Researcher: This site is awkward chemically. Greasy side chains lie beside acidic ones, an arginine and a glutamine, so a binder must cover oily surface without stranding the polar groups. The target is Hypoxic response protein 1 from Planctomycetia, possibly one domain of it, and the binder is a nanobody. I want to follow the substitutions in turn.
Target sequence: MKKNESVTKIMSANPVSIGQNEPVSAARKLLDEKGIHHLPITDGDQLVGILTSNDFLRVSFGEFGNQDARSLDAILDHTYKLADLMNADPVSIGSHDTVRDAATILANHNFHSVPVVDGARLVGIVTSSDLIQYLLDQY
Starting nanobody, our first template: QVQLVESGGGLVQPGGSLRLSCAASRSKHVIFSMGWYRQAPGKERESVASHYGADYIIYADSVKGRFTISRDNAKNTVYLQMNSLKPEDTAVYYCTTFEFGVGAYSWGQGTQVTVSS

Co-folded model of the target and the binder:
Amino acid sequence: MKKNESVTKIMSANPVSIGQNEPVSAARKLLDEKGIHHLPITDGDQLVGILTSNDFLRVSFGEFGNQDARSLDAILDHTYKLADLMNADPVSIGSHDTVRDAATILANHNFHSVPVVDGARLVGIVTSSDLIQYLLDQY
Amino acid sequence: QVQLVESGGGLVQPGGSLRLSCAASRSKHVIFSMGWYRQAPGKERESVASHYGADYIIYADSVKGRFTISRDNAKNTVYLQMNSLKPEDTAVYYCTTFEFGVGAYSWGQGTQVTVSS
């Protein structure tokens, strides 16, 4: 039988994340400045949601295309909390799950990353690049 | 995605008024923006007015001072009060919404507004 390698062998530990009580604009800036597509939202060390850069980009290029970024940030912070905007039921994998489990999720969804949890505790993130690097290491 | 139901279009003389309404179906996602676009025959679709909550509102320059957008979040409904209507306001008016988390715009079927002398 094939051995199934743990997802923890390929994941990025201590992923970039943001606390649920932080301003929405801080999440927007973090996604933009770090050049990441998915941002885990936490309560303490617990994964409670995820935000994507696409929502902010679509707002910025759509009706806000000619507007100052400071105006967008003001609306976000005045009107919303992270819990209002985040996906509160994100697809995740367990720390005991395999590289194949991560690959299956990413292959069957239009995701570029999946959070890794131990119970509800955020412990890592697996990207498509992590999977490609794993494949390269098998040659 | 929400479904949008538009009403209030019609025929009006120059200087007249109309009030457009658009109700969005229930959503578990935040409806970040609600707004109106219009498209006249032979022209590209253009933004008319957009409401982003907390009374942050953007109008096209051509309608400022004449049109007023308002939003009732309890009813998921956006309104466009159109005053001092001109023949150049003649167009199909589309309701639009953006749902945060879905990452997509929803569009109504459009309602015809005709301003003729």
What holds the starting complex together?

Modeller: In the modelled complex, the binder's Val30 and Phe32 cover a patch around the target's Ile75, Leu76, Tyr80 and Leu85. Its Ser50 and Tyr52 hydrogen-bond to the target's Glu63, while Phe98 and Phe100 lie near the target's Asp55, Arg58 and Val59. Both the structures and the outcomes we discuss are computed, not measured, so experiments could disagree.

Researcher: The first step combines Ser33→His, Phe100→Asn and Gly101→Leu. How does it fare?

Modeller: The calculation strongly disfavors it, and the template stays. Phe100 had been packing on the target's Asp55, Phe56 and Leu85, with Gly101's backbone hydrogen-bonded to Asp55; Ser33 only grazed Glu63. The variant has no reliable predicted placement, so its new contacts can't be read. Perhaps small, polar Asn cannot replace the greasy cover of Phe, but the three changes aren't separated.

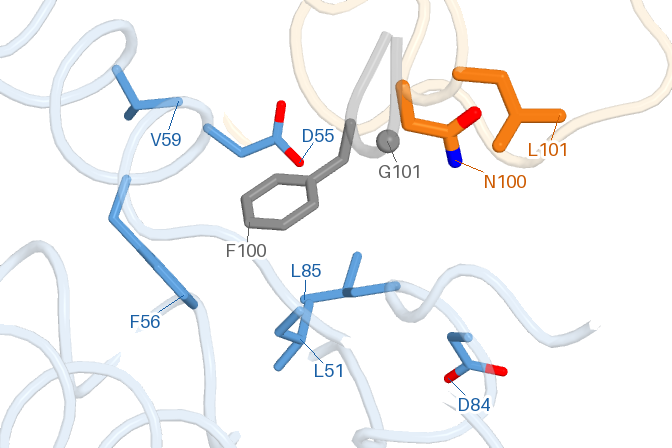
Phe100→Asn and Gly101→Leu, laid onto the earlier pose, near the target's Asp55, Phe56 and Leu85, with the old side chains gray, the new ones orange and the target's residues blue. Each close-up shows one of several predicted models, with close polar atoms joined by dashes; the discussion ignores those that don't recur across predictions.

Researcher: Next is a single substitution, Phe32→Ile. What happens?

Modeller: It is disfavored by the calculation, so we keep the template. Phe32 packs on the target's Val59, Ile75, Leu76 and Tyr80, and its backbone hydrogen-bonds to Tyr80. With Ile, the model no longer settles on a trustworthy pose. A likely reason is that Ile, though also greasy, is smaller and covers less of this patch.

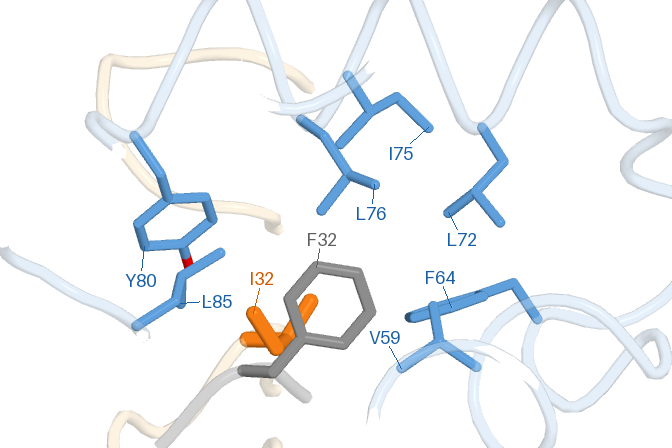
Phe32→Ile beside the target's Ile75, Leu76 and Tyr80.

Researcher: The third step joins Ile58→Leu, Phe98→Leu and Gly103→Gln. Does the trio help?

Modeller: No, the trio is disfavored, and the template is unchanged. Before it, Ile58 packs on the target's Gln67, Phe98 lies on Arg58 and Val59, and the backbone of Gly103 hydrogen-bonds to Asp55 and Arg58. The replacement contacts are unresolved. Losing the aromatic ring at 98 may hurt beside Arg58, though nothing here isolates that change.

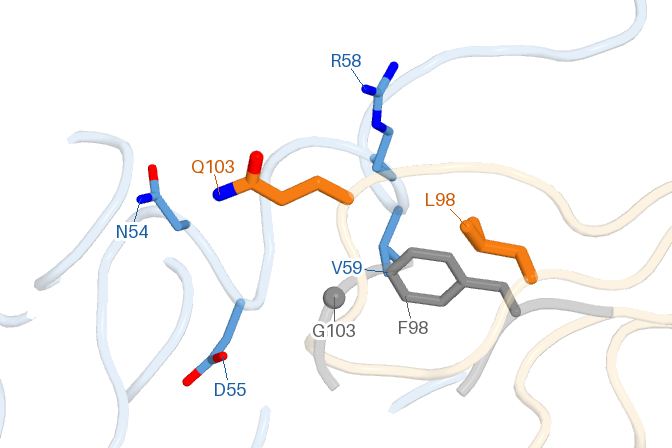
Phe98→Leu and Gly103→Gln near the target's Asp55, Arg58 and Val59.

Researcher: Now Val30→Asn, Phe32→Leu and Tyr56→Phe together. What is the result?

Modeller: This combination is strongly disfavored by the calculation; the template carries on as it was. Val30 sits on the target's Tyr80, Asp84 and Leu85, Phe32 covers the neighboring greasy patch, and Tyr56 packs on Ile75. No dependable pose emerges afterward. Asn is a polar swap for a greasy side chain at 30, which may be part of the cost, but the blame can't be divided.

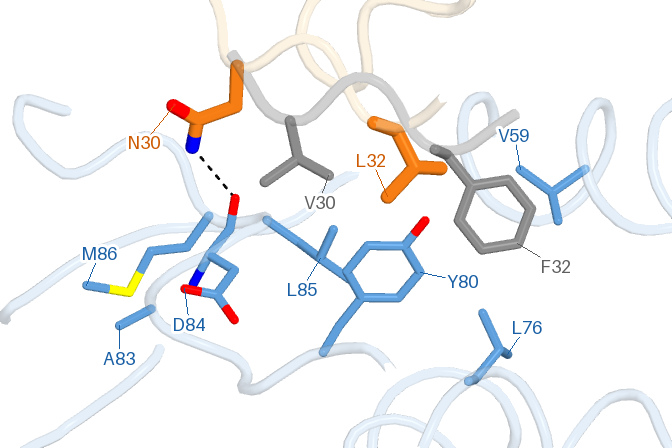
Val30→Asn and Phe32→Leu near the target's Leu76, Tyr80 and Leu85.

Researcher: Then come Ser33→Pro and Phe98→Tyr. What do they do?

Modeller: The calculation favors this pair, so it becomes the template. Pro33 packs on the target's Val59 and Phe64, where Ser33 had made only slight contact with Glu63. Tyr98 keeps the packing on Arg58 and Val59, and adds packing and a hydrogen bond to Asp55. The likely gain at 98 is a hydroxyl that can bond to an acid while the ring remains. The whole pose also shifts: Tyr52 gains Gln67 but loses Ile75, so neither substitution earns sole credit.

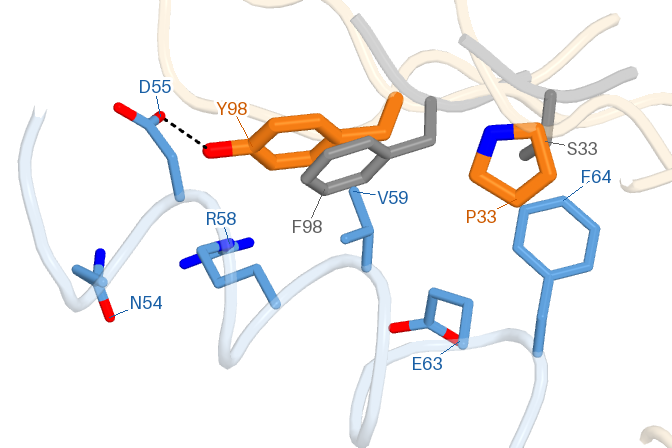
Phe98→Tyr and Ser33→Pro around the target's Asp55, Arg58, Val59 and Phe64.

Researcher: On this new template, Phe32→Ile returns with Tyr56→Leu. How does the pair do?

Modeller: It is strongly disfavored, and the template holds. Phe32 now packs on the target's Leu72, Ile75, Leu76 and Tyr80. Tyr56 packs on Ser71 and Ile75 and hydrogen-bonds to Gln67. The pair gives no pose worth trusting. One plausible cost is that Leu cannot replace Tyr56's hydrogen bond to Gln67.

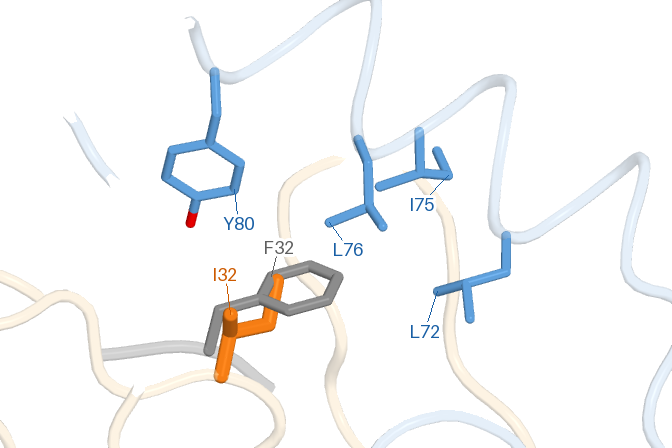
Phe32→Ile near the target's Leu72, Ile75, Leu76 and Tyr80.

Researcher: What about Val30→Phe, Tyr56→Phe and Tyr105→Trp, which all stay greasy or aromatic?

Modeller: Even so, the calculation strongly disfavors them, and the template remains. Val30 still covers Tyr80, Asp84 and Leu85 of the target. Tyr105 hydrogen-bonds to the backbone of Arg58 and Glu63 and packs along Arg58, Gly62, Glu63 and Phe64. The variant's own contacts are undetermined. Both tyrosines lose their hydroxyls, which may matter, but Val30 changes too.

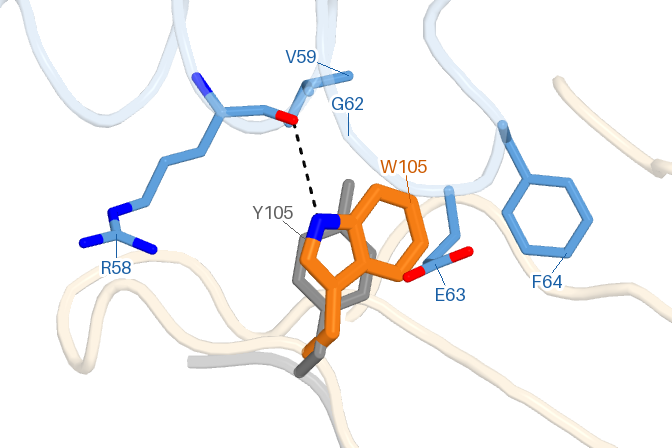
Tyr105→Trp beside the target's Arg58, Gly62, Glu63 and Phe64.

Researcher: Next are Phe32→Thr, Tyr56→Ser and Phe100→Tyr. Does more polarity suit the site?

Modeller: Not in this form: the step is strongly disfavored, leaving the template alone. The target's Leu72, Ile75, Leu76 and Tyr80 lie under Phe32, and Phe100 packs on Asp55, Val59 and Leu85. No credible placement follows the change. Thr and Ser are small and polar, so they probably leave greasy surface poorly covered, although the effect of Tyr100 stays unknown.

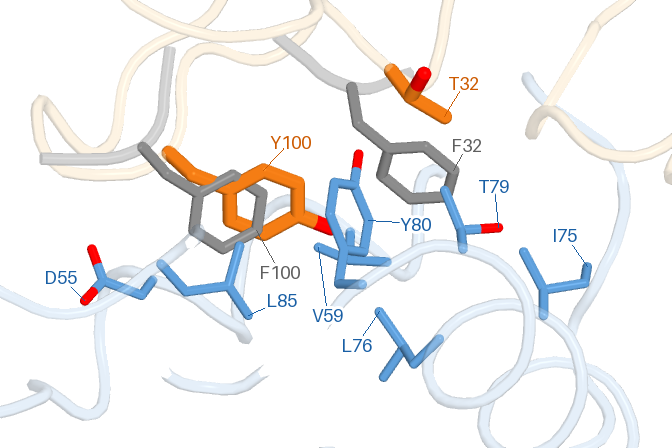
Phe100→Tyr and Phe32→Thr near the target's Asp55, Val59, Leu76, Tyr80 and Leu85.

Researcher: Then Tyr52→Asn comes with Gly101→Leu. What is the verdict?

Modeller: Strongly disfavored, with no change of template. Tyr52 hydrogen-bonds to Gln67 and to the backbone of Val59 on the target, and packs on Phe64, Gln67 and Leu72. Gly101 merely brushes Leu85 and Asn87. The modelled pose of the variant is unreliable. Asn can still hydrogen-bond but has no ring, so lost packing at 52 is a reasonable suspicion rather than a demonstrated cause.

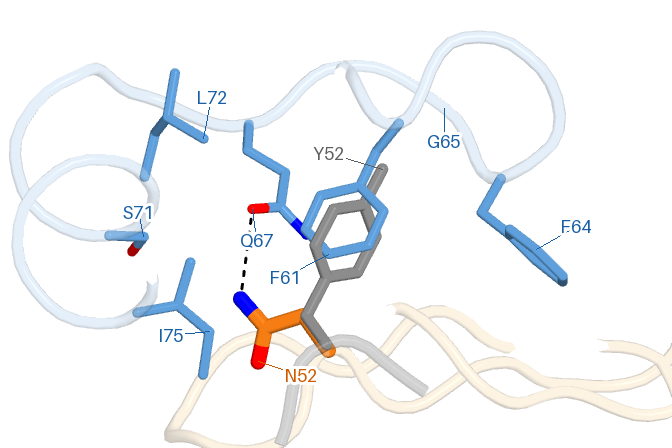
Tyr52→Asn near the target's Phe64, Gln67 and Leu72.

Researcher: Phe32→Ile and Tyr56→Leu appear again, now with Ile58→Asn. Does the third substitution matter?

Modeller: It does. The trio is favored by the calculation and becomes the template, whereas the same pair without Asn58 was strongly disfavored on the same background. In that company, then, Ile58→Asn makes the difference. Asn58 hydrogen-bonds to the target's Gln67, which Ile58 only skimmed; a polar partner for Gln67 is the probable benefit. Leu56 packs on Ser71, Leu72 and Ile75, while Ile32 touches its old patch only lightly.

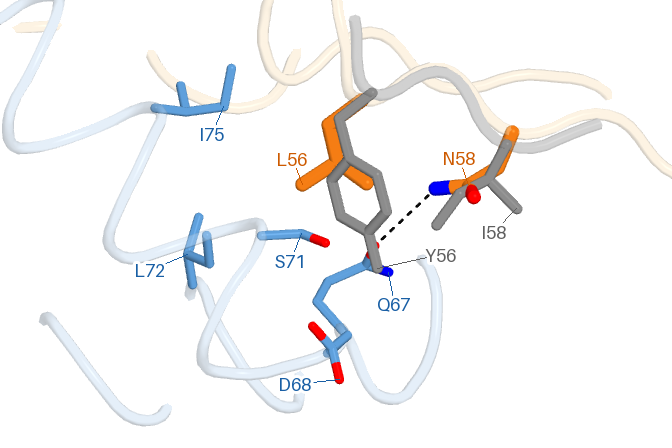
Tyr56→Leu and Ile58→Asn near the target's Gln67, Ser71, Leu72 and Ile75.

Researcher: With that trio in place, Tyr52→Phe removes one hydroxyl. What follows?

Modeller: The calculation favors the substitution, and Phe52 joins the template. Tyr52's hydrogen bonds to Gln67 and the backbone of Val59 disappear, but Phe52 keeps the packing on the target's Val59, Phe64 and Gln67. Ile32 now packs on Val59 and Leu76, and Tyr37 gains a hydrogen bond to Glu63. The ring seems to matter more here than the hydroxyl.

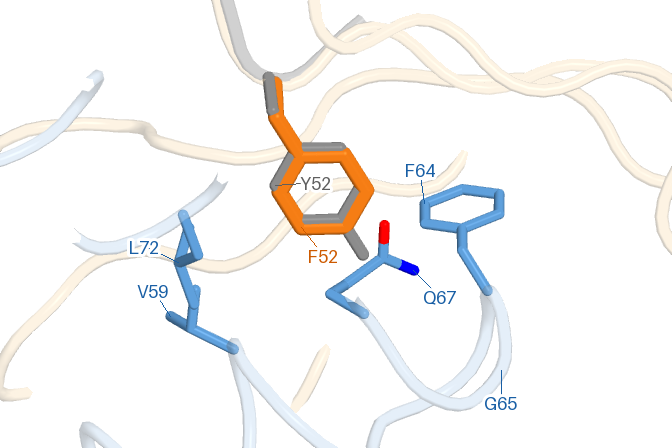
Tyr52→Phe beside the target's Val59, Phe64 and Gln67.

Researcher: Phe52→Ile then arrives with Gly101→Arg. Can a branched side chain do the same work?

Modeller: The pair is strongly disfavored by the calculation, so Phe52 and Gly101 stay in the template. Phe52 packs on the target's Val59, Phe64 and Gln67; Gly101's backbone hydrogen-bonds to Asp55. What replaces those contacts is unclear. Ile is greasy but lacks the ring, a possible weakness, yet the bulky charged Arg could equally be responsible.

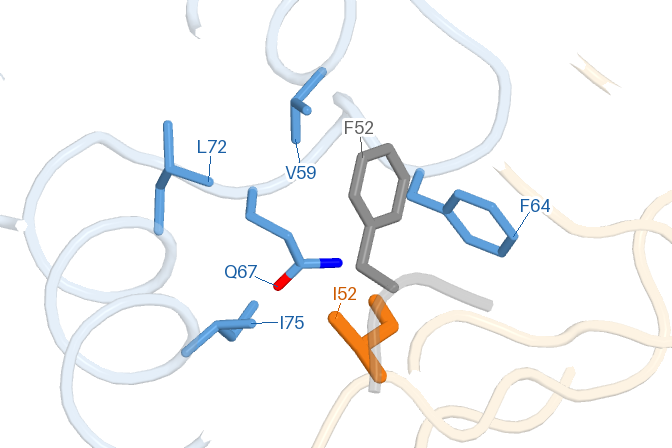
Phe52→Ile near the target's Val59, Phe64 and Gln67.

Researcher: Another step tries Phe52→Leu with Ile31→Asn and Gly53→Ala. Any better?

Modeller: This one too is strongly disfavored, and the template survives intact. Phe52 has the same packing as before, while Ile31 and Gly53 make only light contact with the target's Tyr80 and Ile75. The new arrangement can't be read with confidence. Leu, like Ile, offers no aromatic ring at 52, which may count against it, but the other two changes cloud the case.

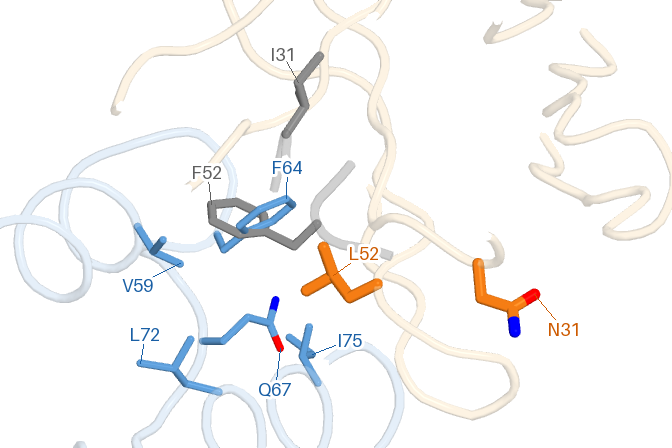
Phe52→Leu and Ile31→Asn, with the target's Val59, Phe64, Gln67 and Ile75 drawn.

Researcher: Tyr105→His comes alone. What does it tell us?

Modeller: The calculation strongly disfavors it, this time with a single substitution to blame, and Tyr105 stays in the template. Tyr105 hydrogen-bonds to the backbone of the target's Arg58 and Glu63 and packs on Arg58, Gly62, Glu63 and Phe64. His leaves no secure pose. It is aromatic but lacks tyrosine's hydroxyl, as Trp does, so the hydroxyl is probably important.

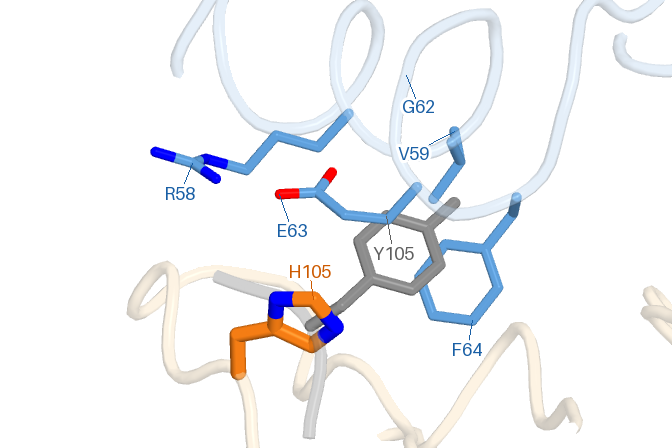
Tyr105→His among the target's Arg58, Gly62, Glu63 and Phe64.

Researcher: What of Asp55→Phe, on the binder's own Asp55?

Modeller: The calculation is neutral: the outcome is about level, so the template keeps Asp55. The binder's Asp55 hardly meets the target's Ile75, whereas Phe55 packs on Ala74, Ile75 and His78. Meanwhile Ile32 loses its packing on Leu76, and Tyr37 its hydrogen bond to Glu63. The new greasy contact may simply be offset by those losses.

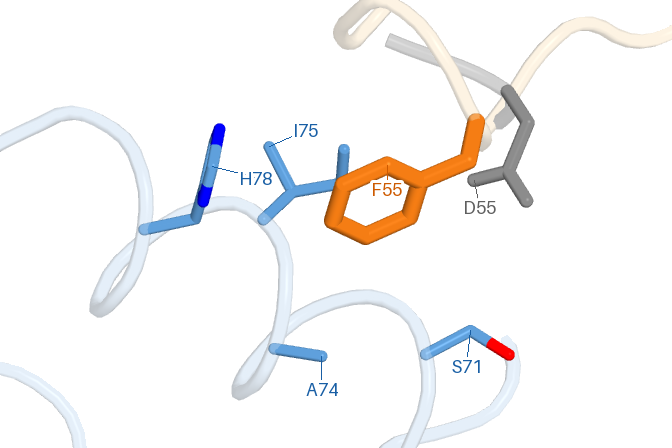
Asp55→Phe on the binder near the target's Ala74, Ile75 and His78.

Researcher: And Gly53→Leu, also alone?

Modeller: Strongly disfavored, so Gly53 remains and the template does not change. Gly53 makes only faint contact with the target's Ile75, and the Leu variant has no convincing pose. Contacts alone don't explain so large a penalty; the added bulk may not be tolerated.

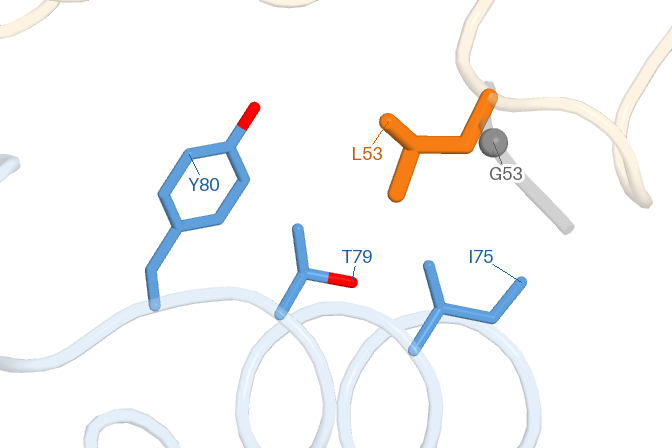
Gly53→Leu near the target's Ile75, Thr79 and Tyr80.

Researcher: Which design stands at the end?

Modeller: The template with Phe52 is the overall best, strongly favored over the starting design. It carries Phe32→Ile, Ser33→Pro, Tyr52→Phe, Tyr56→Leu, Ile58→Asn and Phe98→Tyr.
Final nanobody: QVQLVESGGGLVQPGGSLRLSCAASRSKHVIIPMGWYRQAPGKERESVASHFGADLINYADSVKGRFTISRDNAKNTVYLQMNSLKPEDTAVYYCTTYEFGVGAYSWGQGTQVTVSS

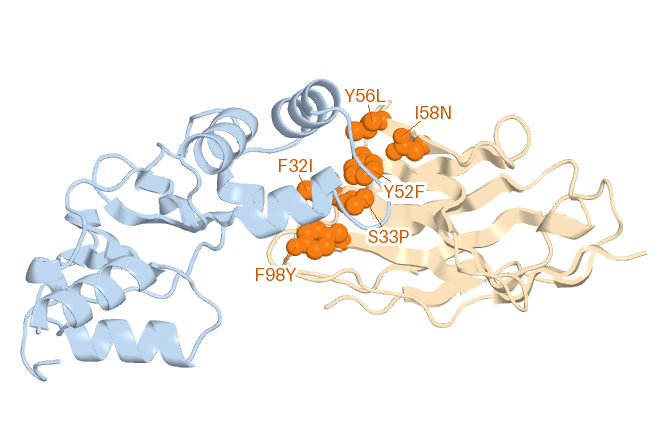
The whole final complex, with the target pale blue, the binder pale orange and the side chains that differ from the start shown as orange spheres.

Researcher: What does this target want from a binder?

Modeller: The predictions favor greasy cover with a few well-placed polar groups. Binder position 52 wants an aromatic ring over the target's Val59, Phe64 and Gln67: Phe is favored over Tyr, while Asn, Ile and Leu appear only in disfavored combinations. Position 98 suits Tyr, which pairs packing on Arg58 and Val59 with a hydrogen bond to Asp55. Keep Tyr105, since His alone is strongly disfavored and Trp fails in company.

Position 58 benefits from Asn facing Gln67, at least alongside Ile32 and Leu56. Those two depend on context: Ile32 is disfavored alone on the starting template, and with Leu56 it fails until Asn58 is added. Pro33 belongs to a favored pair, so its own share is unknown. Val30 and Phe100 are sensible greasy anchors to keep, though their replacements were never tested singly.

Avoid Leu at Gly53, and be wary of side chains at Gly101, where both Leu and Arg occur only in disfavored combinations. Position 55 looks more permissive, as Phe there gains contacts without a predicted net benefit.